# Designing a nanobody against a bacterial iron-sulfur cluster assembly accessory protein

Target, the accessory protein: MTTDSNVPAPDAGAGTPLPIDLTPAAARAILKRAETDGKPGLPLRVRIQGGGCSGVTYKMDWDEAGPTEKDFVIERDGATVLVDPRSAVFLKGSTLDYKADLMQQRFIWNNPNAKSSCGCGESFSV

Starting binder, a 122-residue nanobody: QVQLQESGGGLVQAGGSLRLSCAASGNLFGIINEGWYRQAPGKEREFVASIYSTGSRVYADSVKGRFTISRDNAKNTVYLQMNSLKPEDTAVYYCAVAQRGAGRVSRVIIYWGQGTQVTVSS

Folding the sequences together gives this model.
Amino acid sequence: MTTDSNVPAPDAGAGTPLPIDLTPAAARAILKRAETDGKPGLPLRVRIQGGGCSGVTYKMDWDEAGPTEKDFVIERDGATVLVDPRSAVFLKGSTLDYKADLMQQRFIWNNPNAKSSCGCGESFSV
Amino acid sequence: QVQLQESGGGLVQAGGSLRLSCAASGNLFGIINEGWYRQAPGKEREFVASIYSTGSRVYADSVKGRFTISRDNAKNTVYLQMNSLKPEDTAVYYCAVAQRGAGRVSRVIIYWGQGTQVTVSS
Repeated sequence: MTTDSNVPAPDAGAGTPLPIDLTPAAARAILKRAETDGKPGLPLRVRIQGGGCSGVTYKMDWDEAGPTEKDFVIERDGATVLVDPRSAVFLKGSTLDYKADLMQQRFIWNNPNAKSSCGCGESFSV
Repeated sequence: QVQLQESGGGLVQAGGSLRLSCAASGNLFGIINEGWYRQAPGKEREFVASIYSTGSRVYADSVKGRFTISRDNAKNTVYLQMNSLKPEDTAVYYCAVAQRGAGRVSRVIIYWGQGTQVTVSS
């Protein structure tokens, strides 16, 4: 029952601040990864899972349904990232970047609200 | 096995409007999204807009507020209404369809149209 929530419903694609920034390097990497994964033309859906000792897990999956009315839609250079309202609260202020050099090639999340800790009962703080 | 035919391109003055059409035929089961891309001379092909089978729409930032994508399901046709055209919109516009491929459920195939020229003069 998302329509009865006290949380204001975000308006996809209009006027609402986007929860994440997507760098040009990440946008290019998303498009390249879609090709190698056999998913060209699909948006990347990002969700937050987890908590506890290891911190947050960023789940990234190709989406075949497209954005819902409540999703945040981040488009850059042809790459589309979808974030559901619940995950958006957690991700607010984050940047999705990509690093590629001779030693490593990987996506990087810079989330100022996230901590990495173990043994202290340390849920990700928003 | 999707065939795409674009139409509606042409020459228009800056500030004008054009409506592109993309008629789809063939095996149309499993279509995920349909959209428009464009390629200016000497540049890479870039995303313009897409519409999903659910009705959701996505636009490139450069065209938001000026372009509208829509679909007529009875005609299997997707439209791109282009308003407030600028010389920078000059390009060949390609229709594209993403379709779930046969066999493996996770695989997607993109079909492309032949393109239609849009030229915006100043």

The site consists mainly of two target loops, G38 to P43 and E64 to E69, and a nearby strand bearing V73 and E75. Numbering runs sequentially along each chain and follows no antibody scheme. Every structure and binding outcome here is computed rather than measured.

## Design 1

Binder Y52, in CDR2, rests against target P43, A65 and G66, while V105, in CDR3, has no steady contact. What do Y to L at position 52 and V to R at position 105 do to binding?

Prediction: They greatly impair it relative to the starting design. No reliable binding pose emerges. Leucine may be a poor replacement for a flat ring lying against proline and backbone, though the arginine could also contribute.

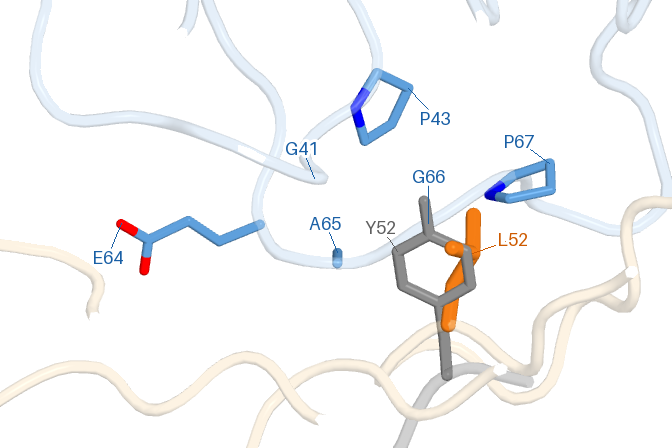
Y to L at position 52, overlaid on the earlier pose near target P43, A65 and G66, with the old side chain gray, the new one orange and target residues blue. Only one of the repeated predictions is pictured each time, with dashes for its possible hydrogen bonds; only those that persist from model to model count as bonds in the text.

## Design 2

In the binder's CDR3, R107 grazes target G38, while V108 forms a backbone hydrogen bond with G38 and nestles against K39, P40 and L42. Do R to D at position 107 and V to I at position 108 give tighter binding than the starting design?

Prediction: No, binding is much weaker. D107 brushes target G38 and K39. I108 keeps the hydrogen bond but loses P40, and binder T54 stops packing against target A65. A poorer fit or the charge reversal could be responsible.

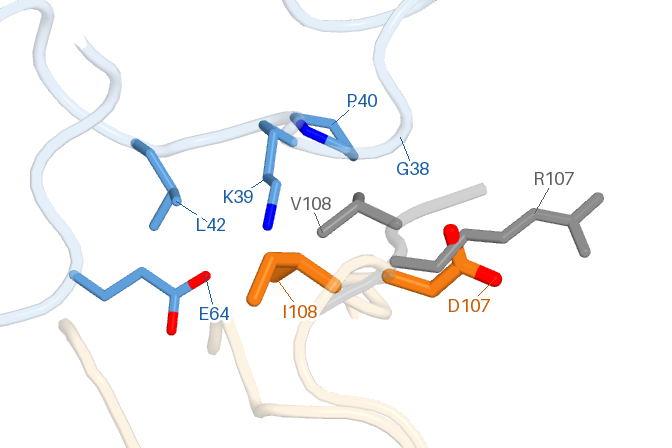
R to D at position 107 and V to I at position 108, beside target G38, K39, P40 and L42.

## Design 3

Binder Y52 covers target P43, A65 and G66, and binder V108 holds G38, K39, P40 and L42. How do Y to V at position 52 and V to H at position 108 look for binding?

Prediction: Poor; binding deteriorates sharply. The binder cannot be placed with confidence, perhaps because two packing sites are disturbed at once, one by a smaller side chain and one by a larger, more polar one.

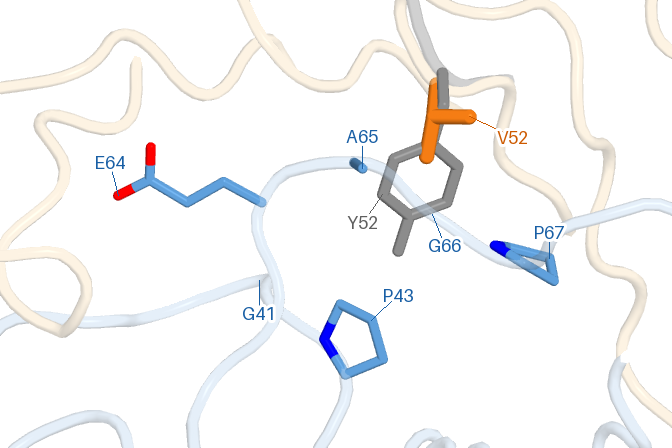
Y to V at position 52, overlaid on the earlier pose near target P43, A65 and G66.

## Design 4

Binder S56 touches target P67 and hydrogen-bonds to its backbone, next to where Y52 meets P43, A65 and G66. Would Y to R at position 52 and S to A at position 56 tighten or loosen the grip?

Prediction: Loosen it considerably, leaving no dependable pose. Alanine lacks serine's hydroxyl, and flexible, charged arginine probably cannot reproduce the ring's packing.

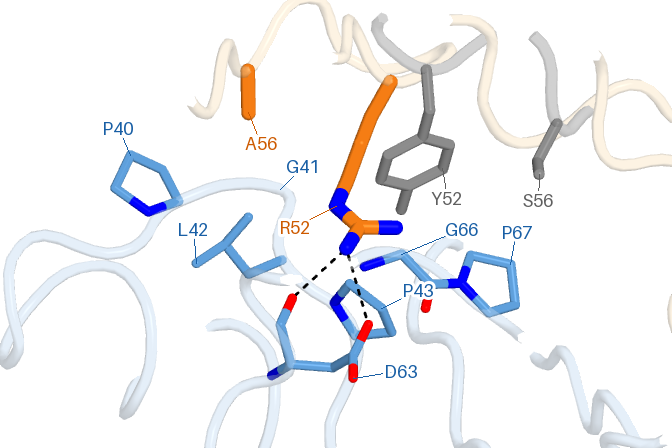
Y to R at position 52 and S to A at position 56, with target P43, G66 and P67.

## Design 5

Binder Y52 lies on target P43, A65 and G66, and V108 on K39, P40 and L42. With Y to Q at position 52 and V to M at position 108, how does affinity compare with the best design so far?

Prediction: It falls far short. The binding arrangement is uncertain. Glutamine can hydrogen-bond as tyrosine does but offers less packing surface, and methionine may be too long for valine's place.

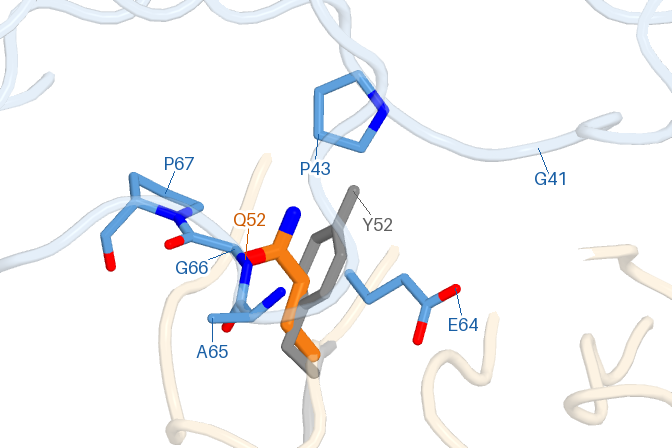
Y to Q at position 52, overlaid on the earlier pose near target P43, A65 and G66.

## Design 6

The same two binder residues span the target's P40 and P43 patches. True or false: Y to I at position 52 and V to M at position 108 would boost affinity?

Prediction: False; affinity drops steeply, again without a trustworthy pose. Alongside M108, neither a polar nor an aliphatic residue serves at position 52, though the two positions' effects cannot be separated.

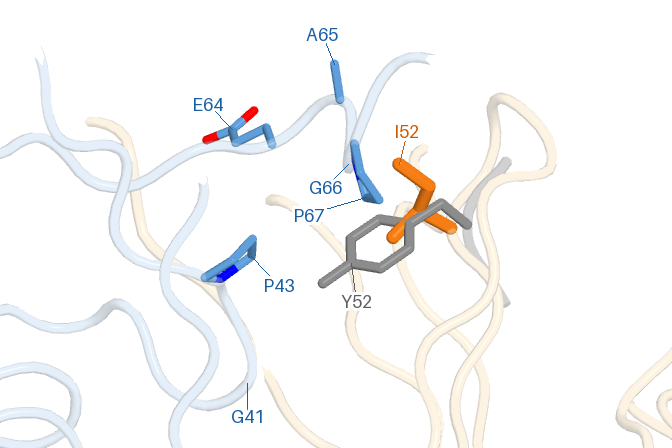
Y to I at position 52, overlaid on the earlier pose near target P43, A65 and G66.

## Design 7

Binder S56 touches and hydrogen-bonds to target P67, and binder R107 just reaches G38. What do S to G at position 56 and R to G at position 107 do to binding?

Prediction: They impair it. G56 loses the hydrogen bond and only skims P67, while G107 still grazes G38. The lost contact and glycine's added flexibility are both plausible costs.

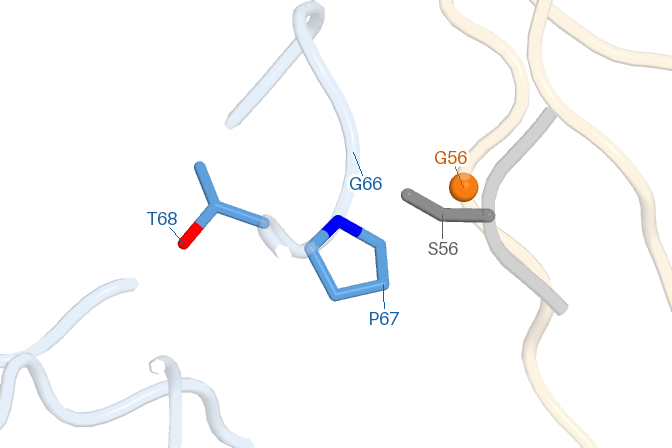
S to G at position 56, beside target G66, P67 and T68.

## Design 8

Binder N33, in CDR1, hydrogen-bonds to the backbone of target G41, and Y52 sits against P43, A65 and G66. Does the nanobody bind more tightly with N to S at position 33 and Y to T at position 52?

Prediction: No, binding is far weaker, and the starting design remains the best so far. No convincing pose appears. Both replacements are shorter and may fail to reach the target loops.

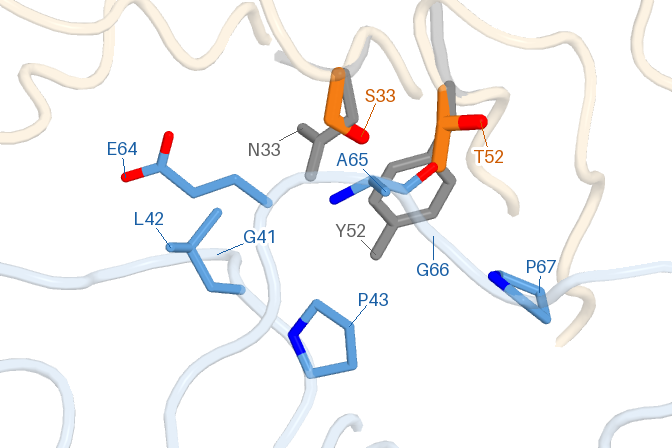
N to S at position 33 and Y to T at position 52, overlaid on the earlier pose near target G41, P43 and G66.

## Design 9

Binder F29 and G30, in CDR1, make no lasting contact with the target. How do F to S at position 29 and G to N at position 30 look for binding?

Prediction: Promising; binding improves, and both substitutions are carried forward. Neither new residue steadily touches the target, so contacts do not explain the gain. An effect on the shape of CDR1 is possible.

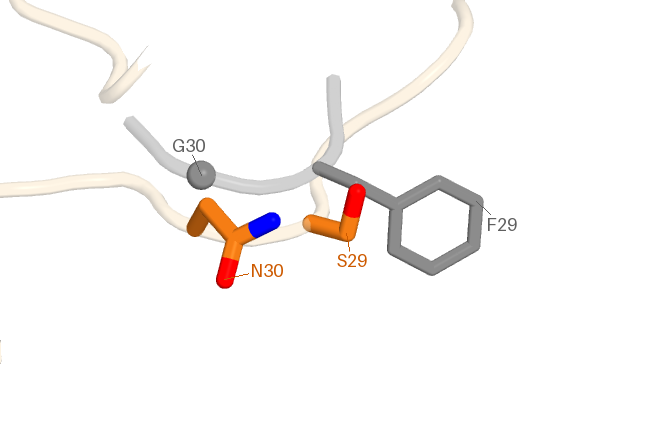
F to S at position 29 and G to N at position 30, with no target residue close enough to draw.

## Design 10

Binder S56 now lies against target G66 and P67, hydrogen-bonding to the P67 backbone, while Q99, in CDR3, has no steady contact. Would S to V at position 56 and Q to S at position 99 tighten or loosen the grip?

Prediction: Tighten it greatly, and both substitutions are kept. The pose shifts, and V56 packs against target P67 and T68. Binder T54 gains packing against G66 and P67 and moves its hydrogen bond from the A65 backbone to that of P67, while Y52 leaves A65 and G66. Valine's compact nonpolar surface probably suits the proline, although S99, still without steady contact, could help indirectly.

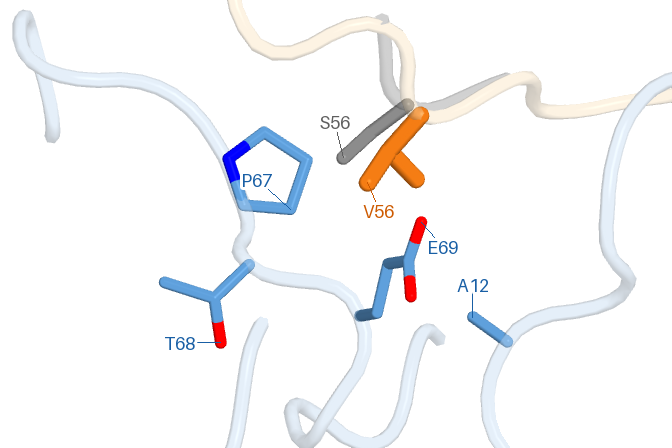
S to V at position 56 near target P67, T68 and E69, with the old binder overlaid on the new pose.

## Design 11

In the binder's CDR3, S106 hydrogen-bonds through its backbone to target K39, and R107 brushes G38. With S to R at position 106 and R to Y at position 107, how does affinity compare with the best design so far?

Prediction: It falls far below that of design 10. The binder adopts a different pose, with R106 bonding backbone to backbone with target V73, and Y107 against K70 and F72. These contacts apparently do not make up for the earlier arrangement.

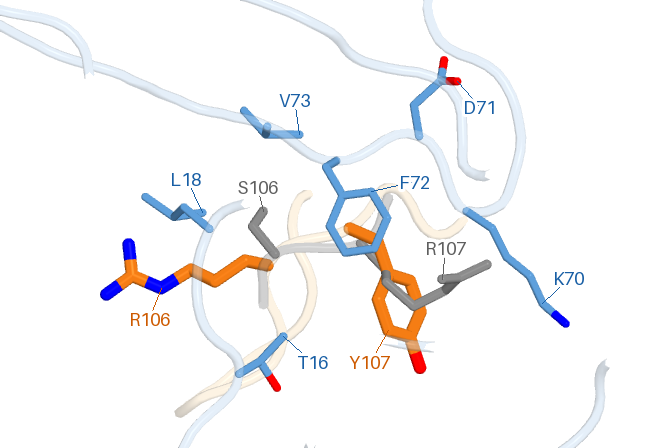
S to R at position 106 and R to Y at position 107 near target K70, F72 and V73, with the old binder overlaid on the new pose.

## Design 12

In the binder's CDR2, T54 touches target G66 and P67 and hydrogen-bonds to the P67 backbone, while R57 skims P8, A9 and P10. True or false: T to L at position 54 and R to I at position 57 would boost affinity?

Prediction: False; affinity goes down. In a changed pose, L54 meets target P40 and G41, and I57 has no steady contact. Losing threonine's hydroxyl may release CDR2 from the P67 loop.

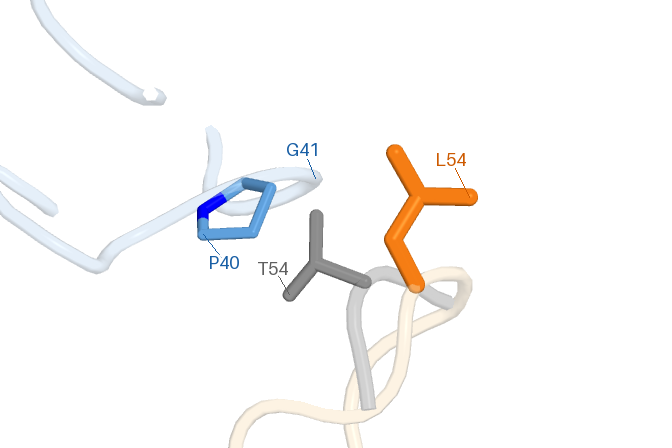
T to L at position 54 near target P40 and G41, with the old binder overlaid on the new pose.

## Design 13

Binder Y52 now rests on target P43 and P67, and the backbone of S106 bonds to K39. What do Y to I at position 52 and S to K at position 106 do to binding?

Prediction: They severely impair it, and no clear pose remains. Isoleucine probably covers the two prolines less well than an aromatic ring does, and the new lysine may be repelled by target K39.

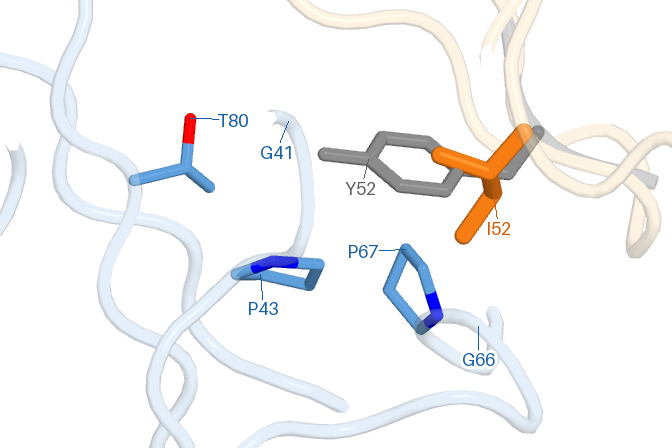
Y to I at position 52, overlaid on the earlier pose near target P43 and P67.

## Design 14

Binder I51, in CDR2, has no steady target contact, and R107 lightly touches target G38. Do I to N at position 51 and R to H at position 107 give tighter binding than the best design so far?

Prediction: No, binding is weaker. H107 grazes target G38 and K39, and binder S106 bonds to K39 through its side chain instead of its backbone. N51 makes no steady contact. These small changes explain little, but a polar residue at position 51 may unsettle the nanobody's own packing.

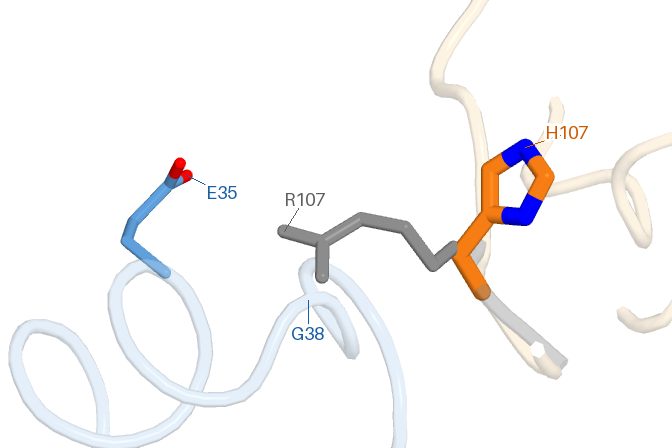
R to H at position 107, beside target E35 and G38.

## Design 15

Binder V56 presses against target P67 and T68, and R57 just reaches P8, A9 and P10. How do V to E at position 56 and R to I at position 57 look for binding?

Prediction: Poor; binding deteriorates greatly, with no reliable pose. Adding a negative charge and removing a positive one is probably unfavorable beside a target loop carrying E64 and E69.

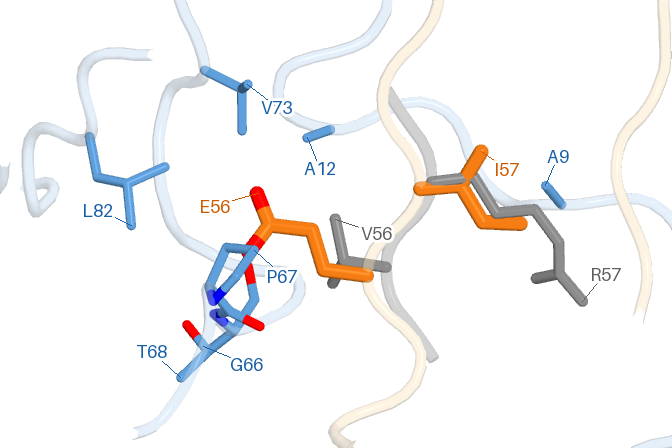
V to E at position 56 and R to I at position 57, overlaid on the earlier pose near target A9, P67 and T68.

## What does this target want from a binder?

Design 10 is the best overall, with a confidently modelled interface and far better predicted binding than the start. It carries F to S at position 29, G to N at position 30, S to V at position 56 and Q to S at position 99.

Final sequence: QVQLQESGGGLVQAGGSLRLSCAASGNLSNIINEGWYRQAPGKEREFVASIYSTGVRVYADSVKGRFTISRDNAKNTVYLQMNSLKPEDTAVYYCAVASRGAGRVSRVIIYWGQGTQVTVSS

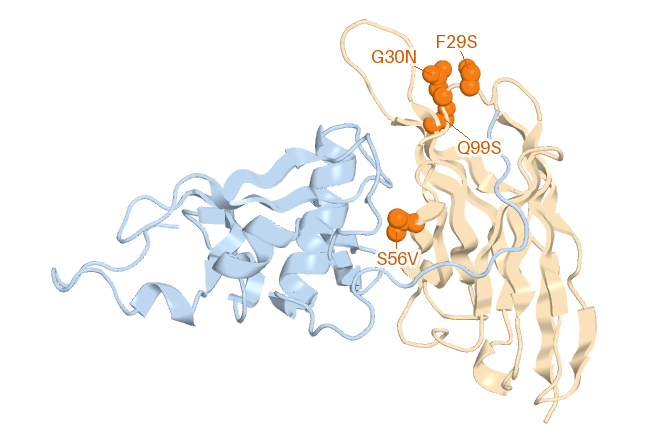
The final complex, with the target pale blue, the binder pale orange and side chains that differ from the start as orange spheres.

The predictions favor a binder that covers the target's prolines and hydrogen-bonds to the backbone around them. In CDR2, that means aromatic Y52 on target P43 and P67, hydroxyl-bearing T54 at the P67 backbone, and compact, nonpolar V56 on P67 and T68. In CDR3, small, branched V108 fits against target K39, P40 and L42, while the backbones of V108 and S106 bond to G38 and K39, respectively.

Binder N33 adds a hydrogen bond to target G41. Further support, untested by substitution, comes from the salt bridge between binder R100 and target E64 and from packing by binder I32, F47, V58 and I110. Residues outside the interface also matter, as the predicted gain from S29 and N30 together shows.

The predictions disfavor designs that replace Y52 or R107, enlarge V108, put long basic side chains at position 106, remove the hydroxyl at 54, or place glycine or glutamate at 56. Because the substitutions all come in pairs, each single-position preference remains an inference.